The target is an 8-oxo-dGTP diphosphatase from Planctomycetota. Its site is made largely of loops, with nonpolar side chains flanked by basic ones.

Target sequence: MPNMNAGRTEQPNRTDKTPVTYGILGILQRDGRVLLIQRSRHVRVPLAWCFPGGTIEPGESQPDALVRELHEEVNLIVRPGRHLMTQTKHDGRLVLHCWSAEILDGDLRPNPQEVADLAWLTPAEVRSKAGVLPGTTDILDGIGL

Starting minibinder, 92 residues: MTFEELAEEAWRAAIDDDDALQFYKQEALEMSVEDFKRFAREQVKPQIRNLIAERLRELGRPTDDLDEIAEIGARLFLDYMLAARRAAKAAQ

In silico complex, binder last:
């Protein structure tokens, strides 16, 4: 709720003024592994594991949000790749855009205000890992990993 | 709004998406009851407290009773998740 004022998106069969949150998730792959982060104790759903990302700011493009969030959360400089899929959650009130990204530079380091821990995991390891948000494995399925 | 209504709104907001709900249900199922009670108190109650604080500010109300309202919200969250845990264990 608190970080939700990205603007309205019209939904089929809905006349409700419920705000829609738009988010970005980054899919970084290296040596057959994807990067997951553990959410810090300072954010919603604390200590859960998920892909890095966050809320897209008003007027911000998806690629710009991807670059900003990966720098803010894990200290990486990335080049946006492709839009891979979109997840719609919470009856359309949360829309998550998933993008691939190429690491150009930076030393991978958690921002402790947002991220408690980091892991490079194979898709099989992600599927067996405790504490992973269900949407994370749904994304792996959706992108063929 | 009463303390109970504020607490109810806040704890429901804390689980107000499918991923959050399923994550908390899984944690409740995988942890011992004692560990999950500690997790709720230490990790979830502060989130509920923040939501109540924001709501009180929106309503122009003082925060003198914030901890009491947050305790109610945390209890409601815990009761819900432990009931879901019992139902899941019974279905195994």
């Amino acid at each position: 709720m608190p970080n939700m004022n990205a603007g309205r998106t019209e939904q089929p069969n809905r006349t409700d003024k419920t705000p829609v949150t738009y988010g970005i998730l980054g899919i970084l792959q290296r040596d057959g592994r994807v990067l997951l982060i553990q959410r810090s104790r300072h954010v919603r759903v604390p200590l859960a594991w998920c892909f890095p990302g966050g809320t897209i700011e008003p007027g911000e493009s998806q690629p710009d949000a991807l670059v900003r969030e990966l720098h803010e959360e894990v200290n990486l400089i990335v080049r946006p790749g492709r839009h891979l899929m979109t997840q719609t959650k919470h009856d359309g009130r949360l829309v998550l855009h998933c993008w691939s990204a190429e690491i150009l530079d930076g030393d991978l380091r958690p921002n402790p205000q947002e991220v408690a821990d980091l892991a490079w995991l194979t898709p099989a390891e992600v599927r067996s890992k405790a504490g992973v948000l269900p949407g994370t494995t749904d994304i792996l399925d959706g992108i063929g990993l | 709004m009463t303390f109970e209504e504020l607490a109810e709104e806040a704890w429901r907001a804390a689980i107000d998406d499918d991923d959050a709900l399923q994550f908390y249900k899984q944690e409740a199922l995988e942890m011992s009851v004692e560990d999950f009670k500690r997790f709720a108190r230490e990790q979830v109650k502060p989130q509920i407290r923040n939501l109540i604080a924001e709501r009180l500010r929106e309503l122009g109300r003082p925060t003198d009773d914030l901890d009491e309202i947050a305790e109610i919200g945390a209890r409601l969250f815990l009761d819900y998740m432990l009931a879901a845990r019992r139902a899941a264990k019974a279905a195994q």

All structures and effects described here come from computation, not experiment.

At the start, the binder's first helix and following loop meet target Arg44 and His90. On the second helix, Asp19 pairs with target Lys89, while Phe23 rests against target Val45, Ala48, Gly131 and Leu133. The third helix contributes Gln43 and Gln47, which contact the target stretch from Arg41 to Leu47. Every replacement is in the binder, and each mutant is compared with the template, meaning the best design so far.

Asp16 to Ser with Ala20 to Ser ranks lower. Asp16, on the first helix, hydrogen bonds to target His90, whereas serine finds no lasting partner. Ser20, on the second helix, gains a hydrogen bond to the backbone of target Val45, but the binder docks differently and that bond apparently does not compensate.

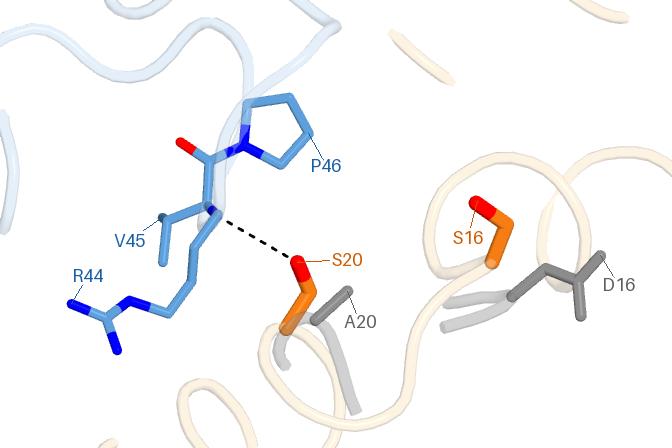
Asp16 to Ser and Ala20 to Ser near target Arg44, Val45 and Pro46, with the old binder overlaid on the new pose (old side chains gray, new orange, target blue). Throughout, dashed lines are the polar contacts of just the one model drawn; the description keeps to bonds found in a majority of the models.

Ala20 to Leu with Phe39 to Pro sends computed binding sharply down. The original residues graze target Arg44 and Val45, and Pro46 and Leu47, respectively, but the mutant cannot be placed reliably. Leucine may crowd the target loop, and proline may disrupt the third helix.

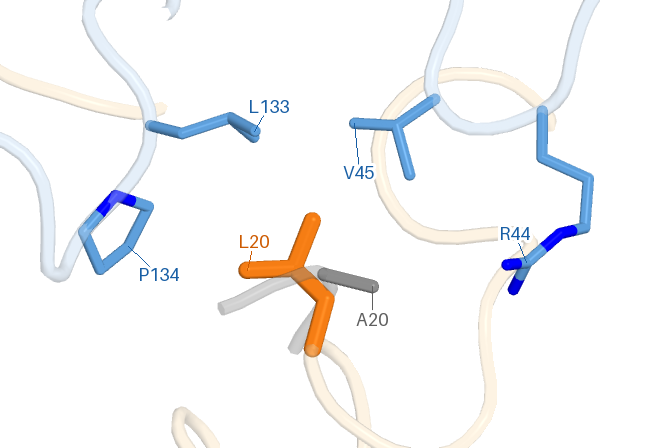
Ala20 to Leu beside target Arg44, Val45, Leu133 and Pro134.

For Asp16 to Glu, Asp19 to Val and Ala20 to Pro, predicted affinity is far lower, and no dependable complex emerges. Valine cannot reproduce Asp19's salt bridge to target Lys89 or its hydrogen bond to the Gly135 backbone. Proline could also distort the second helix.

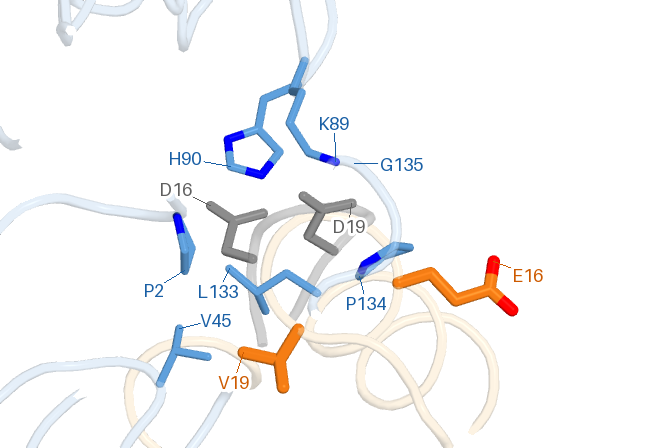
Asp19 to Val and Asp16 to Glu near target Lys89, His90 and Gly135.

Asp16 to Arg plus Ala20 to Gly decreases predicted affinity. The binder adopts another orientation, with Arg16 bonding to the backbone of target Val43 instead of His90, and Gly20 only brushing target Arg44. A positive charge may suit this basic surface poorly, and glycine tends to loosen helices.

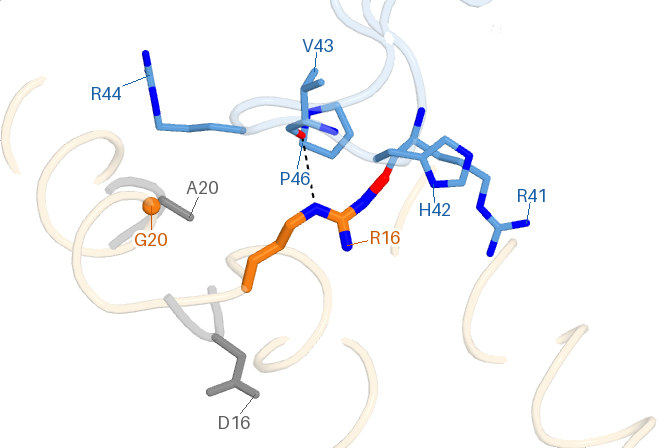
Asp16 to Arg and Ala20 to Gly near target Val43 and Arg44, with the old binder overlaid on the new pose.

With Ala13 to Glu and Glu27 to Arg, computed binding goes up, and this becomes the template. Both positions remain peripheral: 13 skims target Arg44 and now Glu10, while 27 skims target Gly131 and now Ala130. Binder Asp16 even loses a hydrogen bond to His90, so the contacts do not explain the gain.

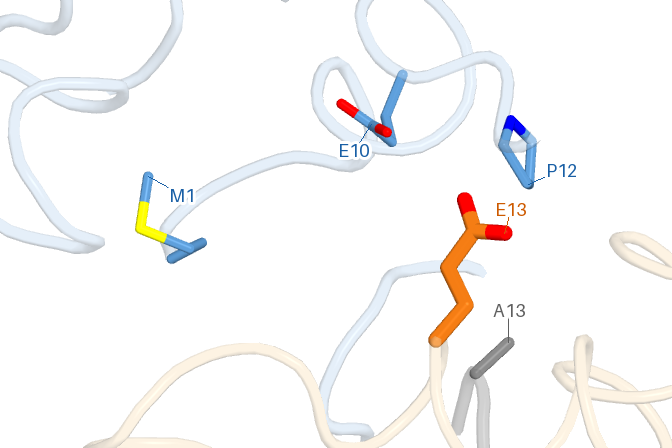
Ala13 to Glu near target Met1, Glu10 and Pro12.

The mutant carrying Asp18 to Glu and Gln47 to Tyr ranks lower. Gln47 hydrogen bonds to the backbone of target Arg41 and Val43. Tyrosine lies along the same loop without those bonds, suggesting that ring packing is a poor substitute for a well-placed amide. Glu18 makes only glancing contact with target Lys89 and His90.

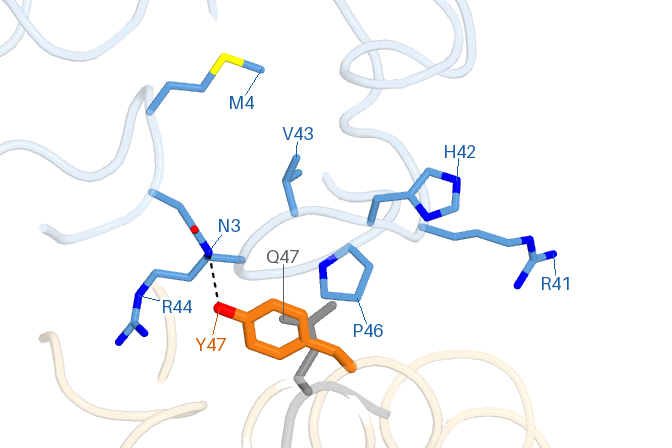
Gln47 to Tyr against target Arg41, His42, Val43, Arg44 and Pro46.

Pairing Asp18 to Glu with Gln43 to Asn increases predicted affinity, and both are carried forward. Position 43 exchanges packing against target Leu47 for a hydrogen bond to Arg41 and contact with Pro46. Glu18 is again marginal, so the contrast with the previous mutant points to the third-helix replacements.

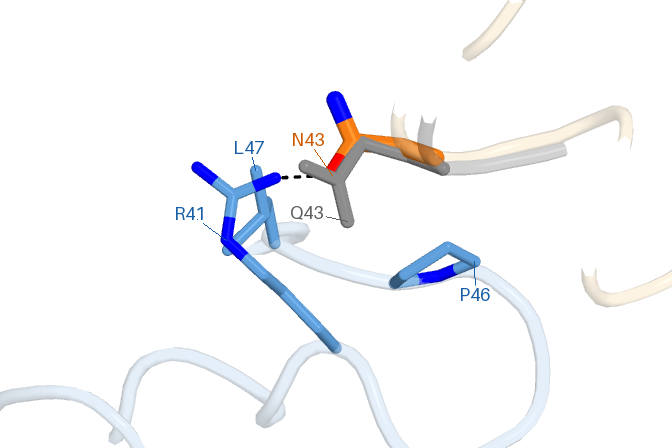
Gln43 to Asn beside target Arg41, Pro46 and Leu47.

Ala14 to Gln, Asp17 to Leu and Asn43 to Tyr together rank higher, giving a new template. Leu17, in the loop, gives up a salt bridge to target Arg44 and lies against Met4 and His90. Tyr43 trades a hydrogen bond for broad contact with target Arg41, Pro46 and Leu47, while Gln14 stays peripheral. Binder Glu13 and Asp16 now engage Arg44, and binder Glu42 forms a salt bridge with Arg41. Added packing and rearranged charge pairs plausibly both help, but no single replacement can be credited.

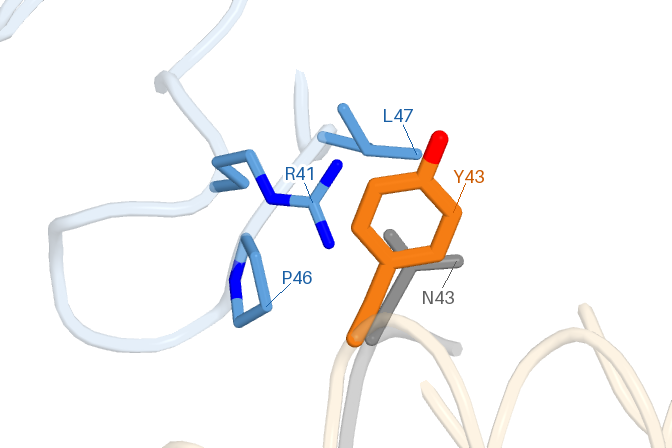
Asn43 to Tyr beside target Arg41, Pro46 and Leu47.

Leu17 to Ala with Asp19 to Ser greatly decreases predicted affinity. Alanine keeps target His90 but loses Met4. Serine keeps target Pro134 but loses both the Lys89 salt bridge and the Gly135 backbone bond. Binder Asp16 also switches from target Arg44 to Arg93. The smaller side chains seem unable to anchor this region.

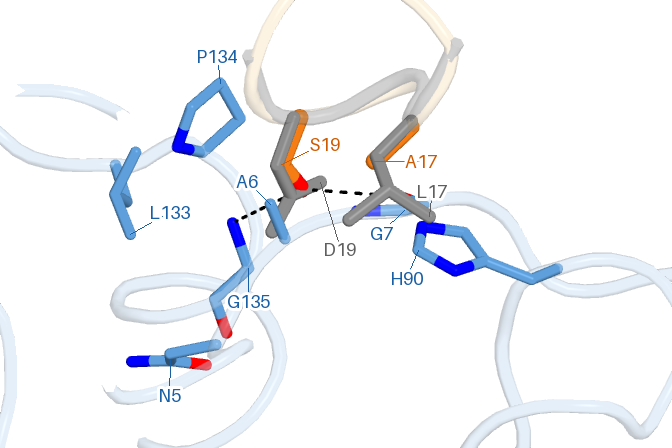
Asp19 to Ser and Leu17 to Ala near target His90, Pro134 and Gly135.

After Gln26 to Asn and Glu42 to Trp, computed binding drops steeply, leaving the binder's placement uncertain. Gln26 has no stable target partner, whereas Glu42 holds target Arg41 through both its backbone and its carboxylate. Exchanging that charge for a bulky ring is the likelier cause.

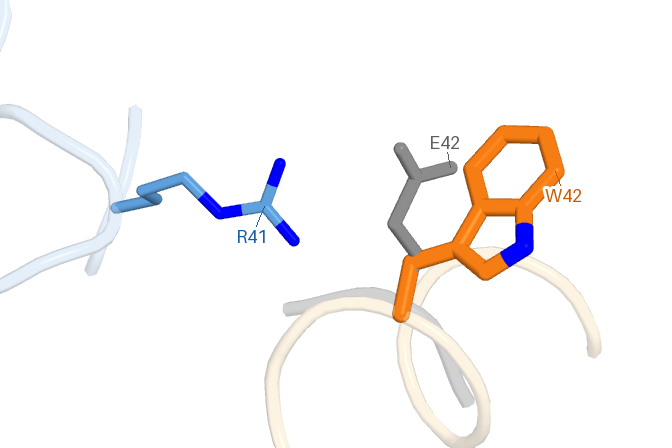
Glu42 to Trp beside target Arg41, with the mutant overlaid on the template's pose.

Gln22 to Asn combined with Phe39 to Met ranks far lower and yields no trustworthy docking. In the template, Gln22 hardly reaches target Pro134, while Phe39 sits against target Leu47. Flexible methionine may not supply the ring's support, though asparagine is also a weaker helix former than glutamine.

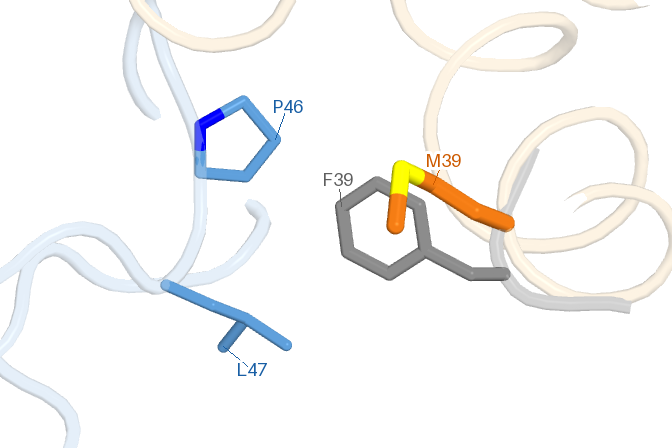
Phe39 to Met near target Pro46 and Leu47, with the mutant overlaid on the template's pose.

Glu13 to Tyr and Asp16 to Gln leave predicted affinity about the same, so the template stays. Tyr13 retains the backbone bond to target Arg44 and adds packing and another hydrogen bond there. Gln16 loses the Arg44 salt bridge and leans on target His90. These changes may offset each other.

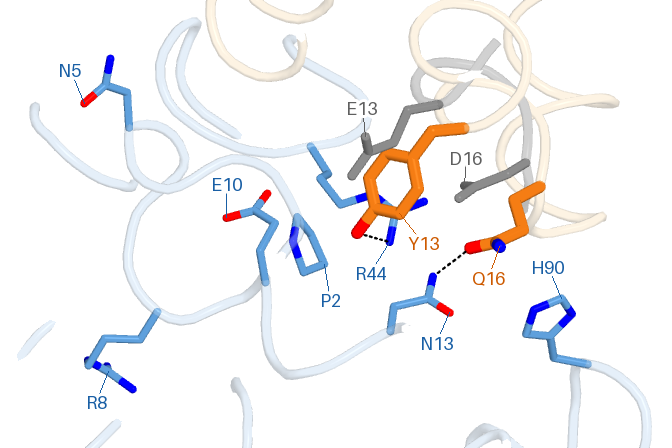
Glu13 to Tyr and Asp16 to Gln near target Arg8, Arg44 and His90.

With Glu13 to Gln and Asp16 to Gln, the ranking is essentially unchanged, and neither is kept. Gln13 loses the backbone bond to target Arg44, Gln16 again rests on His90, and binder Leu17 picks up target Leu94. The negative charges at 13 and 16 therefore appear dispensable in this template.

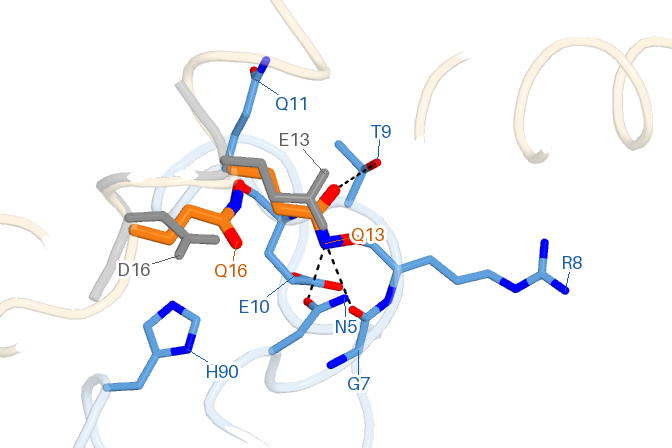
Asp16 to Gln and Glu13 to Gln near target Arg8, Glu10 and His90.

Gln14 to Pro plus Gln22 to Glu brings computed binding down. These positions still only skim target Arg44 and Pro134, respectively, but binder Asp16 loses its salt bridge and binder Gln47 its bond to the Arg41 backbone. Proline in the first helix may disturb the interface indirectly.

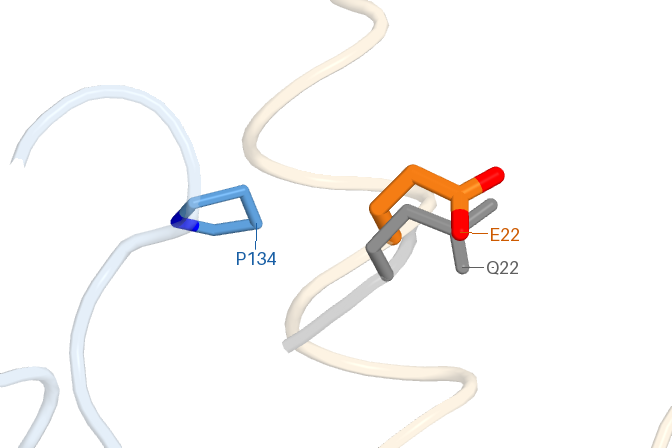
Gln22 to Glu beside target Pro134.

For Asp19 to Tyr with Arg55 to Asn, predicted affinity is lower. Tyrosine abandons the polar contacts with target Lys89 and Gly135 to lie against Val45 and Leu133, and the binder shifts. Position 55 has no persistent target contact in either form, so the lost carboxylate is the more plausible explanation.

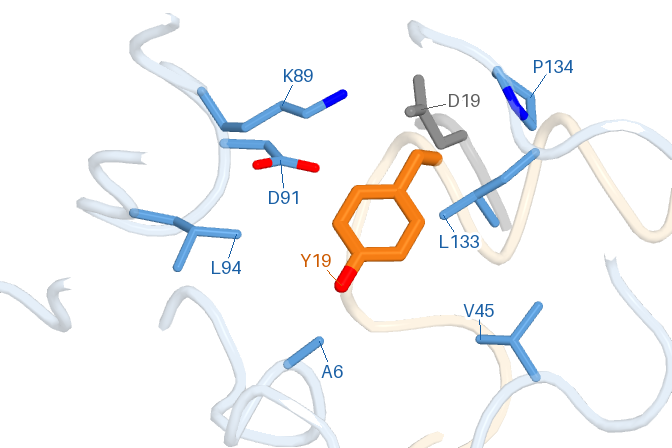
Asp19 to Tyr among target Val45, Lys89, Leu133 and Pro134.

The combination of Phe23 to Tyr, Arg27 to Phe and Arg55 to Thr ranks much lower, with no reliable bound arrangement. Phe23 nestles among target Val45, Leu47, Ala48, Gly131 and Leu133, where burying a hydroxyl could be costly. The two arginines make little or no target contact, although replacing them could affect the binder's fold.

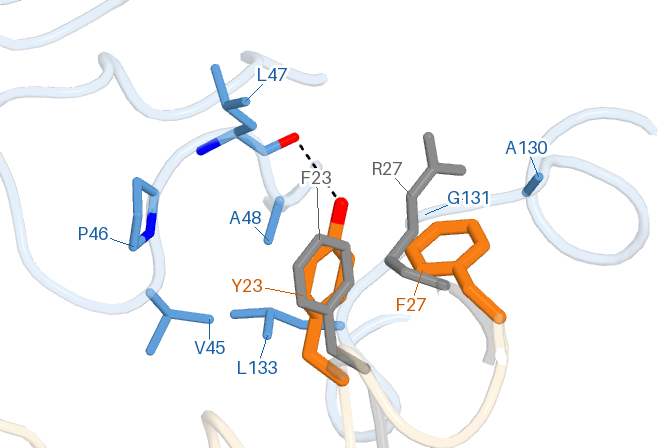
Phe23 to Tyr and Arg27 to Phe near target Val45, Leu47, Gly131 and Leu133.

Gln14 to Leu, Asp19 to Glu and Tyr43 to Asn leave computed binding roughly level and are not adopted. Leu14 makes firmer contact with target Arg44. Glu19 preserves the Lys89 salt bridge and Gly135 backbone bond, suggesting that the carboxylate matters more than side-chain length. Asn43 keeps tyrosine's packing partners and hydrogen bonds to target Arg41.

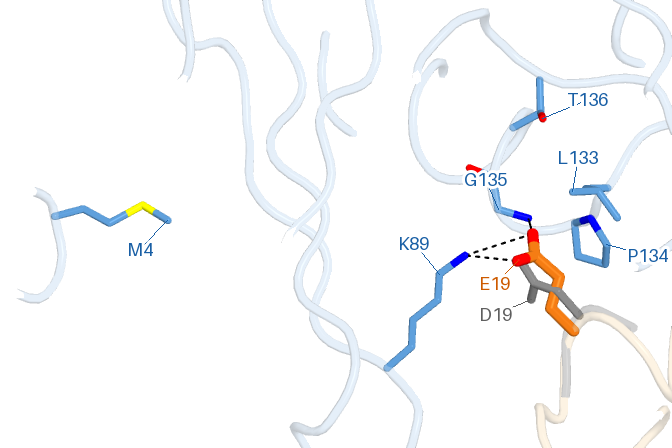
Asp19 to Glu near target Lys89, Leu133, Pro134 and Gly135.

The best design overall carries Ala13 to Glu, Ala14 to Gln, Asp17 to Leu, Asp18 to Glu, Glu27 to Arg and Gln43 to Tyr. It ranks far higher than the start, and its interface is predicted with confidence.

Final sequence: MTFEELAEEAWREQIDLEDALQFYKQRALEMSVEDFKRFAREYVKPQIRNLIAERLRELGRPTDDLDEIAEIGARLFLDYMLAARRAAKAAQ

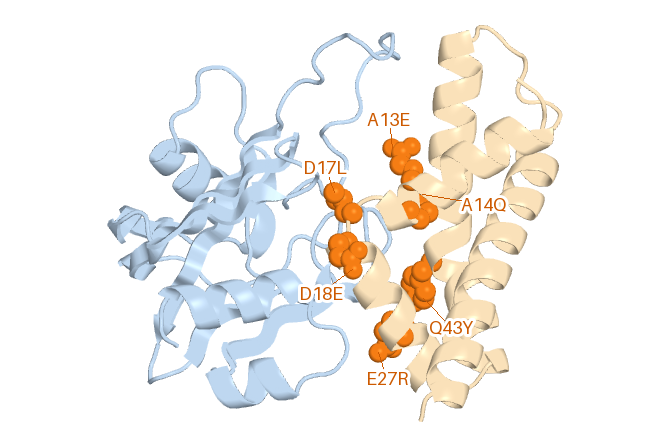
The final complex, with the target pale blue, the binder pale orange and side chains that differ from the start as orange spheres.

The predictions favor a nonpolar center surrounded by specific polar contacts, although each position's role is inferred from combined replacements. In the center, they favor binder Phe23 against the target's Val45, Leu47 and Leu133 patch, a small Ala20 against Val45, and Phe39 against Leu47.

Around that center, they favor Asp or Glu at 19 for target Lys89 and the Gly135 backbone, Glu42 for target Arg41, and the Gln47 amide for the backbone of target Arg41 and Val43. Leucine suits position 17 beside target Met4 and His90, and either Tyr or Asn serves at 43, while 13 and 16 accept some neutral polar side chains.

The predictions argue against proline in these helices, removing the carboxylate at 19 or 42, swapping the Gln47 amide for a ring, and altering Ala20 or either interface phenylalanine.